A phenylalanine on one helix of the target, an HTH cro/C1-type domain-containing protein, sits in the middle of the site, with side chains from all three loops of a nanobody gathered around it. Every structure and binding outcome here comes from a prediction model, and none has been measured in an assay.

The target sequence is: MQVRTRIQELRKQGKITQEELADALGVTRQTIISLENGKYNASLQLAYKIARFFDKTIEEVFLFEEEETVCG

The starting nanobody, numbered sequentially like the target, is: QVQLQESGGGLVQAGGSLRLSCAASGTDFSKSTMGWYRQAPGKQREWVAGISRSGFALYADFVKGRFTISRDNAKNTVFLQMNSLKPEDTAVYYCNRIGGDSLGSPDPWGKGTQVTVSS

Predicted starting complex, target first:
């Protein structure tokens, strides 16, 4: 299962390396790489911490592959 | 024209404490995640800590509970309380907005504030 995310974009905008973000969140750098590539299901707690840190909702960061039901 | 003014640095003995301040003008940072960074001579700038607009903080691993980031949105100011300082913490410390402006463009860096920790 893949979940596309905006984590790479947000991290790069904040000038934070994958390793730095991983360390801050208590995960491995490989976990961050997998999250950025959509190949890892974050726990709800991890998803919340990431979203809250970037001042986004979970859905703004974790783009679930469903119908585009949100129109402007 | 965002401007950042870091202050509070100085010379301190190992084990000592300093409190850094970052005052911002030219924009309202109360709606943005803010970060502290540091750069030692000959090294790349590295992220130290960040704090979301609501106060949720993350720290680099090397901090190990020694630093605390905080903010006062009414004063458009971010702080870094630095305790148990080590000589390896010697660097110029900068603050900046994580994520840049609303378009994602990076804000300019300030001059920073020098922290020097002697053994």
């Amino acid at each position: 299962m893949q979940v596309r995310t905006r984590i790479q974009e947000l991290r790069k905008q904040g000038k934070i390396t994958q390793e730095e973000l991983a360390d801050a969140l208590g995960v491995t750098r490989q976990t961050i790489i997998s999250l950025e590539n959509g190949k890892y299901n974050a726990s709800l707690q991890l998803a919340y911490k990431i979203a809250r840190f970037f001042d986004k909702t979970i859905e703004e960061v974790f783009l679930f592959e469903e119908e585009e039901t949100v129109c402007g | 024209q965002v401007q950042l003014q870091e202050s509070g640095g100085g010379l301190v003995q190992a084990g000592g404490s300093l409190r850094l301040s970052c005052a911002a003008s030219g924009t309202d940072f109360s709606k943005s995640t803010m970060g502290w960074y540091r750069q030692a001579p000959g090294k790349q700038r590295e992220w130290v800590a960040g704090i979301s607009r609501s106060g949720f903080a993350l720290y680099a691993d090397f901090v190990k509970g020694r630093f605390t980031i905080s903010r006062d949105n009414a004063k458009n100011t971010v702080f870094l309380q630095m305790n148990s300082l080590k000589p390896e913490d010697t660097a110029v410390y900068y603050c900046n907005r994580i994520g840049g402006d609303s378009l994602g463009s990076p804000d300019p860096w300030g001059k920073g504030t020098q922290v020097t920790v002697s053994s």

That phenylalanine is target F53, and binder T33, W47, S52, F56, L58 and I98 all rest against it. Beside it, target D55 hydrogen-bonds to binder T33 and forms a salt bridge with binder R53. Each design alters the template, the best nanobody so far, and is compared with it.

The first swap, F56Y in CDR2, is predicted to be harmless. The ring stays against target R52 and F53 but leaves K49, and the binder's R53 salt bridge drops out. The added hydroxyl brings no gain, so the template stands.

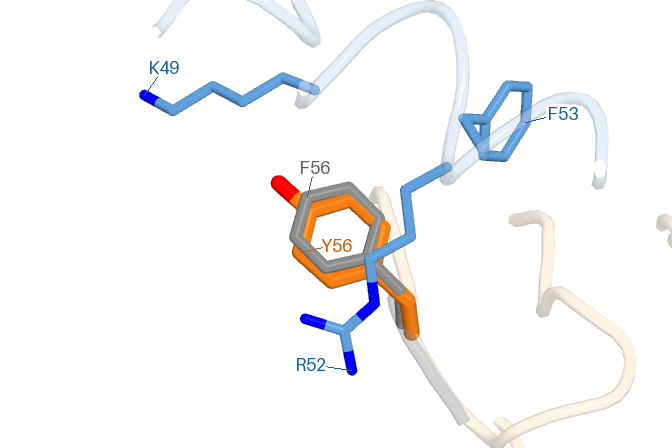
F56Y beside target K49, R52 and F53, with the old side chain gray, the new one orange and the target's residues blue. These views use one predicted model apiece and draw its polar contacts as dashes; the text follows the consensus of the predictions, so the two can differ.

I51L, also in CDR2, is predicted to be harmless and is not kept. The isoleucine only grazes target F53, so there may be little to lose, though the leucine cannot be placed with confidence.

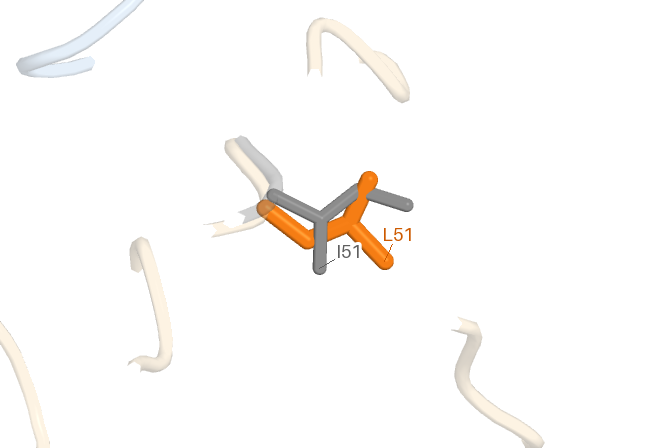
I51L, with no target residue near enough to draw.

Y59R is predicted to make no real difference and is set aside. Tyrosine and arginine both just brush target A24, which suggests that this CDR2 position is peripheral.

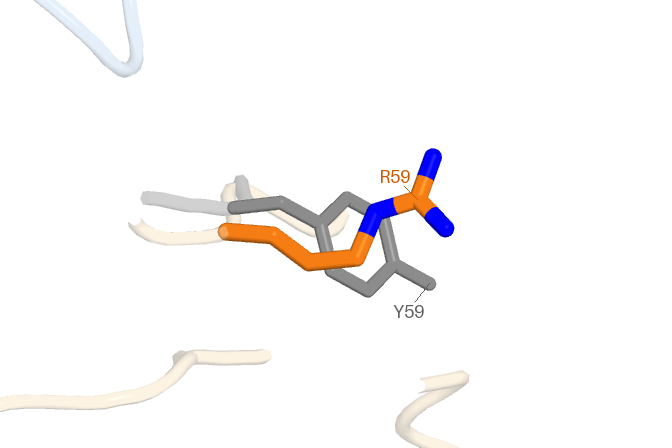
Y59R, with no target residue in drawing range.

Together, S52Y and L58V are predicted to be harmful. In the template, the small serine lies against target F53 and the leucine covers A24, L25 and F53, whereas the variant has no reliable pose. Tyrosine may crowd the site or valine may fall short, but this pair cannot tell us which.

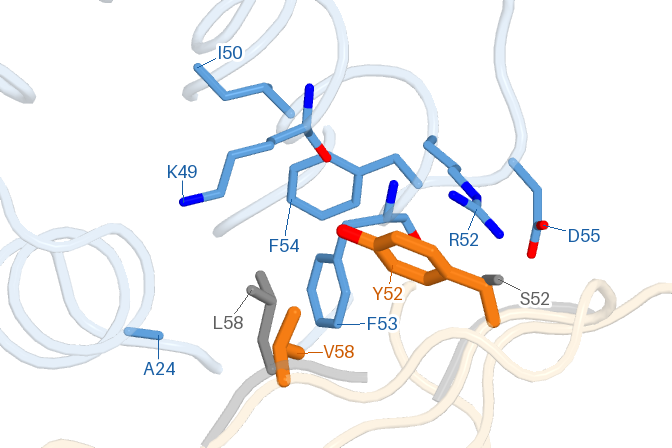
S52Y and L58V laid onto the earlier pose, with target A24, K49, I50 and R52 through D55.

R53G is predicted to be harmless and is not adopted. Glycine cannot make the arginine's salt bridge to target D55, so that bridge looks dispensable, although the new pose is uncertain.

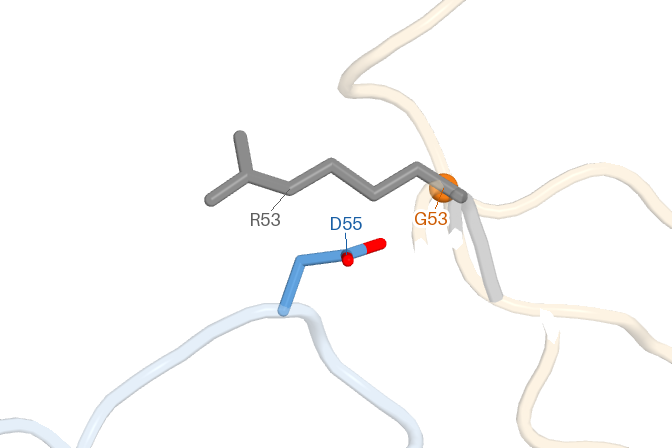
R53G next to target D55.

On its own, L58M is predicted to be harmful, and the pose becomes doubtful. Methionine is hydrophobic too, but longer and unbranched, so the patch formed by target A24, L25 and F53 probably selects for shape.

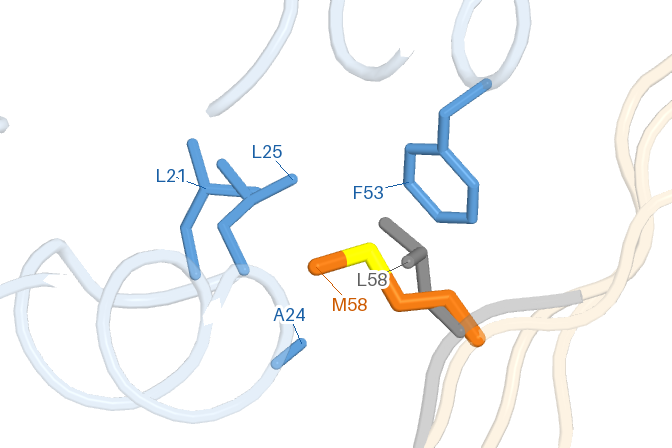
L58M laid onto the earlier pose, with target L21, A24, L25 and F53.

G50D is also predicted to be harmful. This CDR2 glycine lies just within reach of target F53, and the aspartate variant finds no convincing placement. A carboxylate would plausibly be both cramped and poorly solvated there.

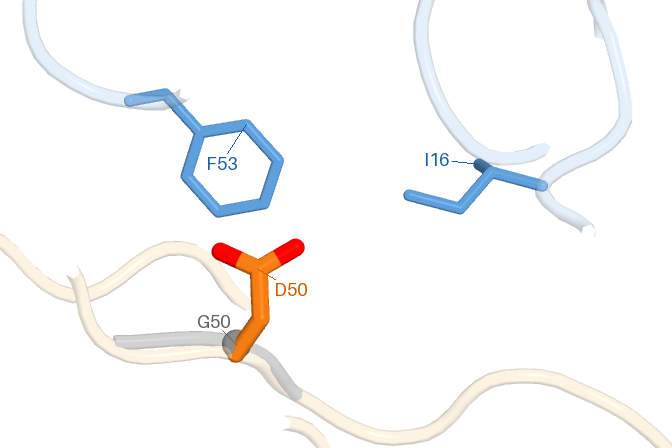
G50D laid onto the earlier pose, near target I16 and F53.

In CDR3, G99A is predicted to be very helpful and becomes the template. The glycine only skims target Q13 and G14, while the alanine packs against target F54. That new hydrophobic contact, perhaps with a stiffer loop, seems to outweigh binder L58 slipping off A24.

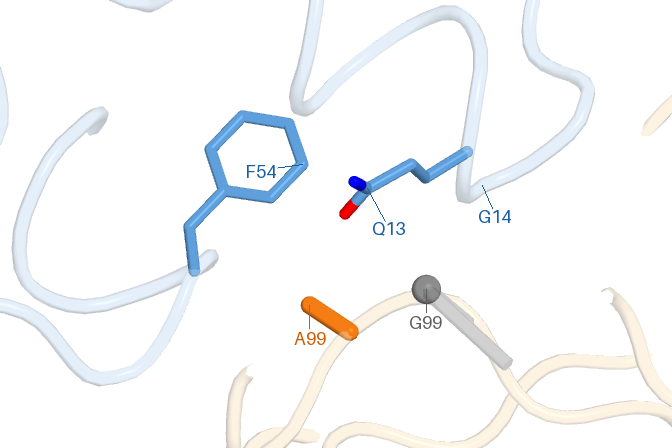
G99A with target Q13, G14 and F54.

The pair R53S and G104S is predicted to be helpful, and both swaps are carried forward. At binder 53, packing and a salt bridge with target D55 give way to side-chain and backbone hydrogen bonds, and binder L58 regains A24. A short hydroxyl suits an aspartate partner, but the credit cannot be assigned, since position 104 might influence CDR3 even though neither residue there steadily touches the target.

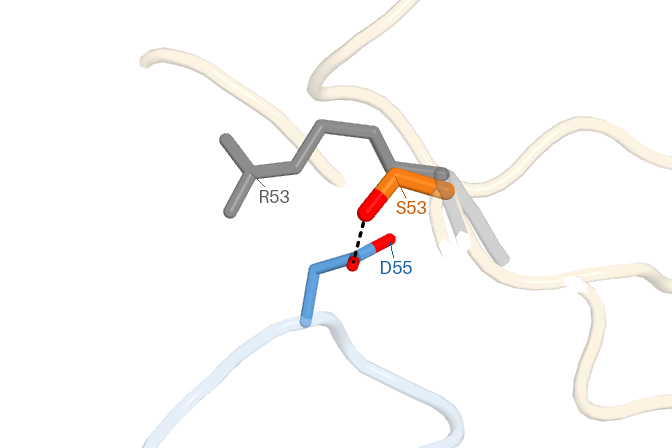
R53S beside target D55.

L58I is predicted to be very harmful. Isoleucine holds on to target A24 and F53 but loses L25. The two side chains are isomers, so leucine's branch, set farther from the backbone, is probably what fits this patch.

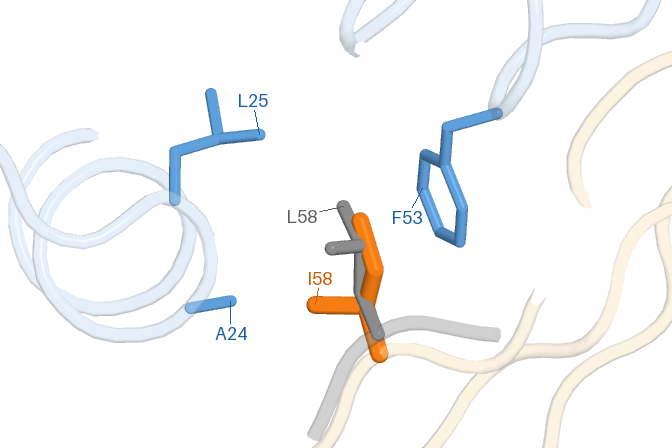
L58I against target A24, L25 and F53.

Combining G50A with F56H is predicted to be very harmful as well, and leaves no trustworthy pose. Alanine adds bulk close to target F53, while histidine puts a smaller, more polar ring where phenylalanine lies across K49, R52 and F53. Either could be responsible.

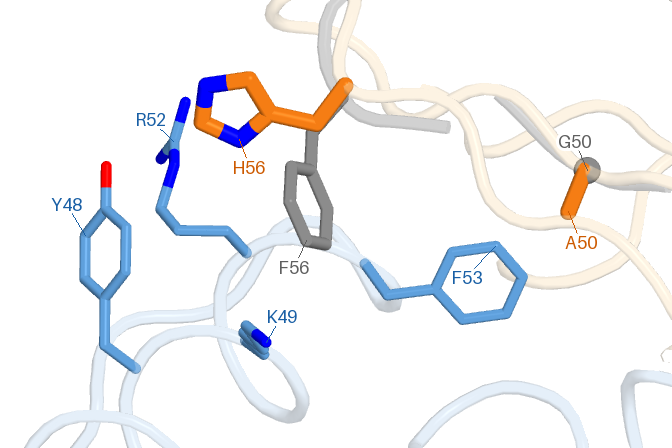
G50A and F56H laid onto the earlier pose, with target Y48, K49, R52 and F53.

S53T is predicted to be harmless. Threonine preserves the hydrogen bonds to target D55 and adds some packing against it, with no clear benefit, so the template keeps serine.

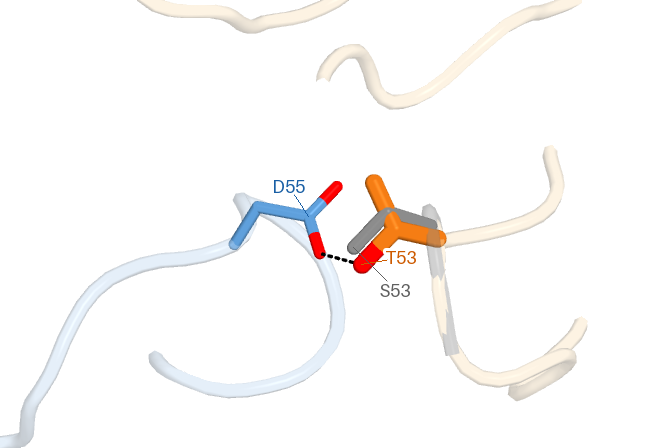
S53T beside target D55.

S52E with F56M is predicted to be very harmful, and the model cannot settle on a pose. The swaps bring a charge up to target F53 and remove the ring lying on K49, R52 and F53. Both could disturb the core of the interface, and their effects cannot be separated.

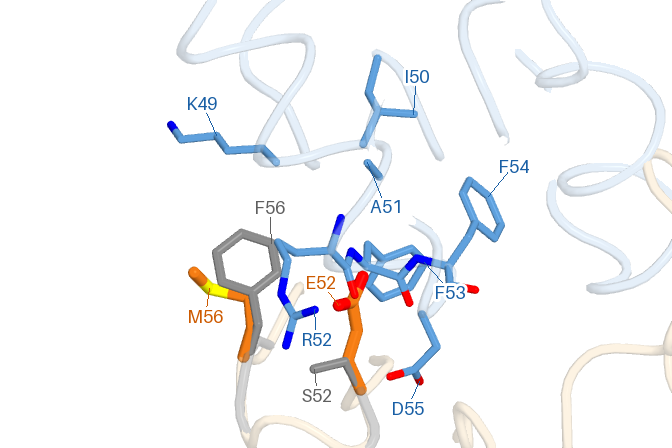
S52E and F56M laid onto the earlier pose, with target K49 through D55.

G50V is predicted to be very harmful. Where glycine skirts target F53, valine yields no dependable pose. Since a nonpolar side chain fares badly here, as aspartate does, lack of room is the likeliest common cause.

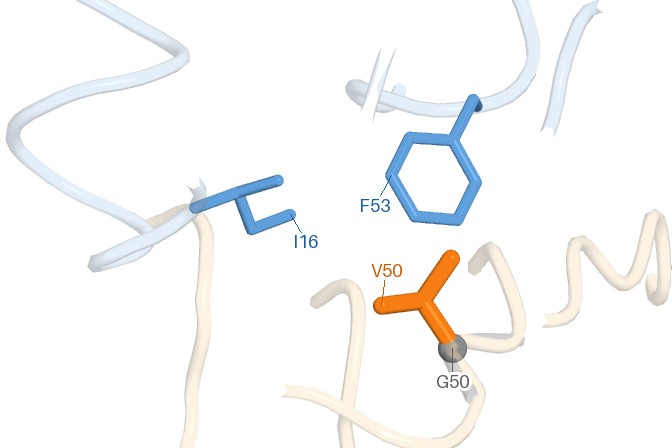
G50V laid onto the earlier pose, near target I16 and F53.

S105E, in CDR3, is predicted to be helpful and joins the template. Neither serine nor glutamate makes lasting contact with the target, so the contacts do not explain the gain.

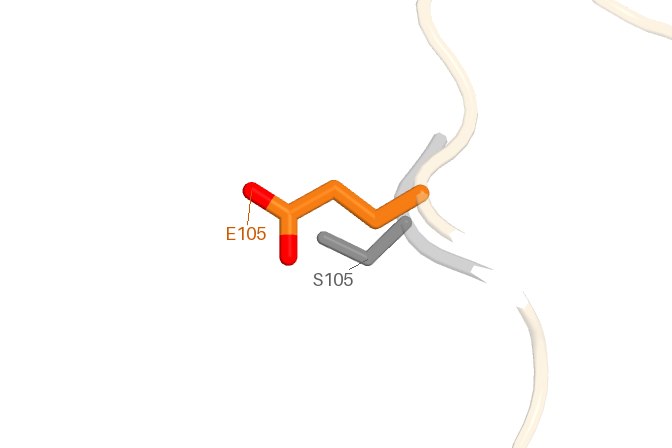
S105E, with no target residue close enough to show.

Made together, T33L and L58F are predicted to be very harmful, with the pose left unresolved. Leucine in CDR1 lacks the hydroxyl that lets threonine hydrogen-bond at target F53 and D55, and phenylalanine is bulkier than the leucine covering A24, L25 and F53. The damage could come from either swap or both.

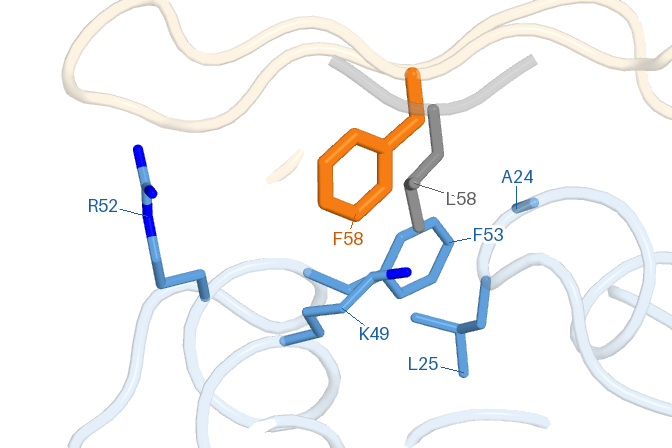
L58F with target A24, L25, K49, R52 and F53.

F56Y with D101P is predicted to be harmless and is not kept. This time tyrosine retains the phenylalanine's contacts with target K49, R52 and F53, while CDR3 position 101 has no stable contact as aspartate or proline.

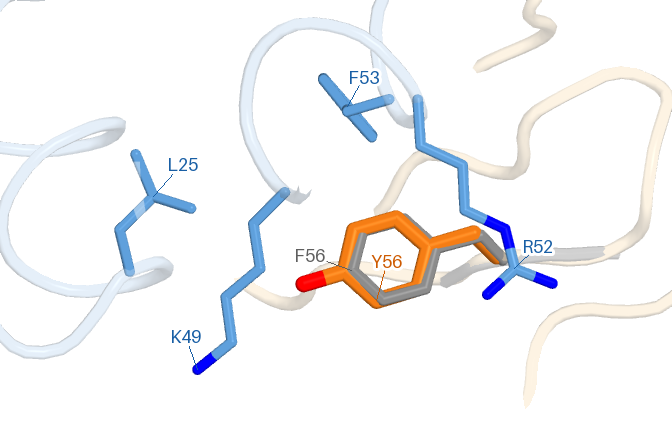
F56Y with target L25, K49, R52 and F53.

The best design carries R53S, G99A, G104S and S105E, and is predicted to be far better than the start: QVQLQESGGGLVQAGGSLRLSCAASGTDFSKSTMGWYRQAPGKQREWVAGISSSGFALYADFVKGRFTISRDNAKNTVFLQMNSLKPEDTAVYYCNRIAGDSLSEPDPWGKGTQVTVSS

Its interface is modelled with confidence. CDR3 now meets target F54 through both I98 and A99, the backbone of binder G100 hydrogen-bonds to target K56, and binder S54 hydrogen-bonds to target R52.

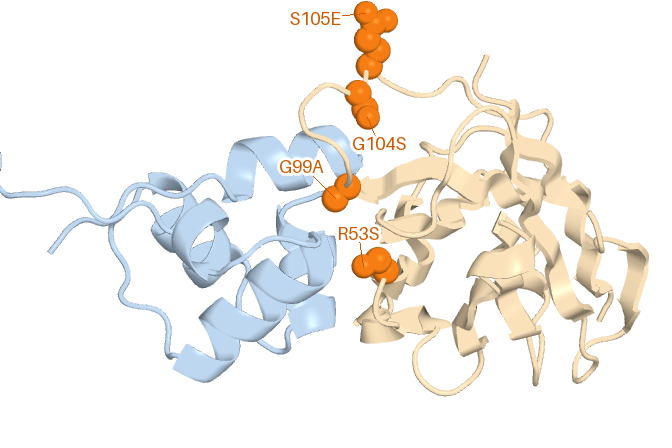
The whole final complex, with the target pale blue, the binder pale orange and the side chains that differ from the start as orange spheres.

For this target, the predictions favor a closely fitted, mostly nonpolar surround for its F53. On the binder, that means leucine at 58 to reach target L25, glycine at 50, phenylalanine or tyrosine at 56, and alanine at 99 to meet target F54. Target D55 is well served by hydroxyls, from binder T33 and a serine or threonine at 53, with no apparent need for a salt bridge. Binder I98 and framework Y37, W47 and W109 hold the region from target G14 to A24, though none was varied. Glutamate is favored at binder 105, for reasons that remain unclear.

The changes to avoid are added bulk at binder 50 and even conservative replacements for L58. Enlarging S52, replacing T33 or putting histidine or methionine at 56 also looks risky, but those swaps appear only in pairs, so the evidence against each is weaker.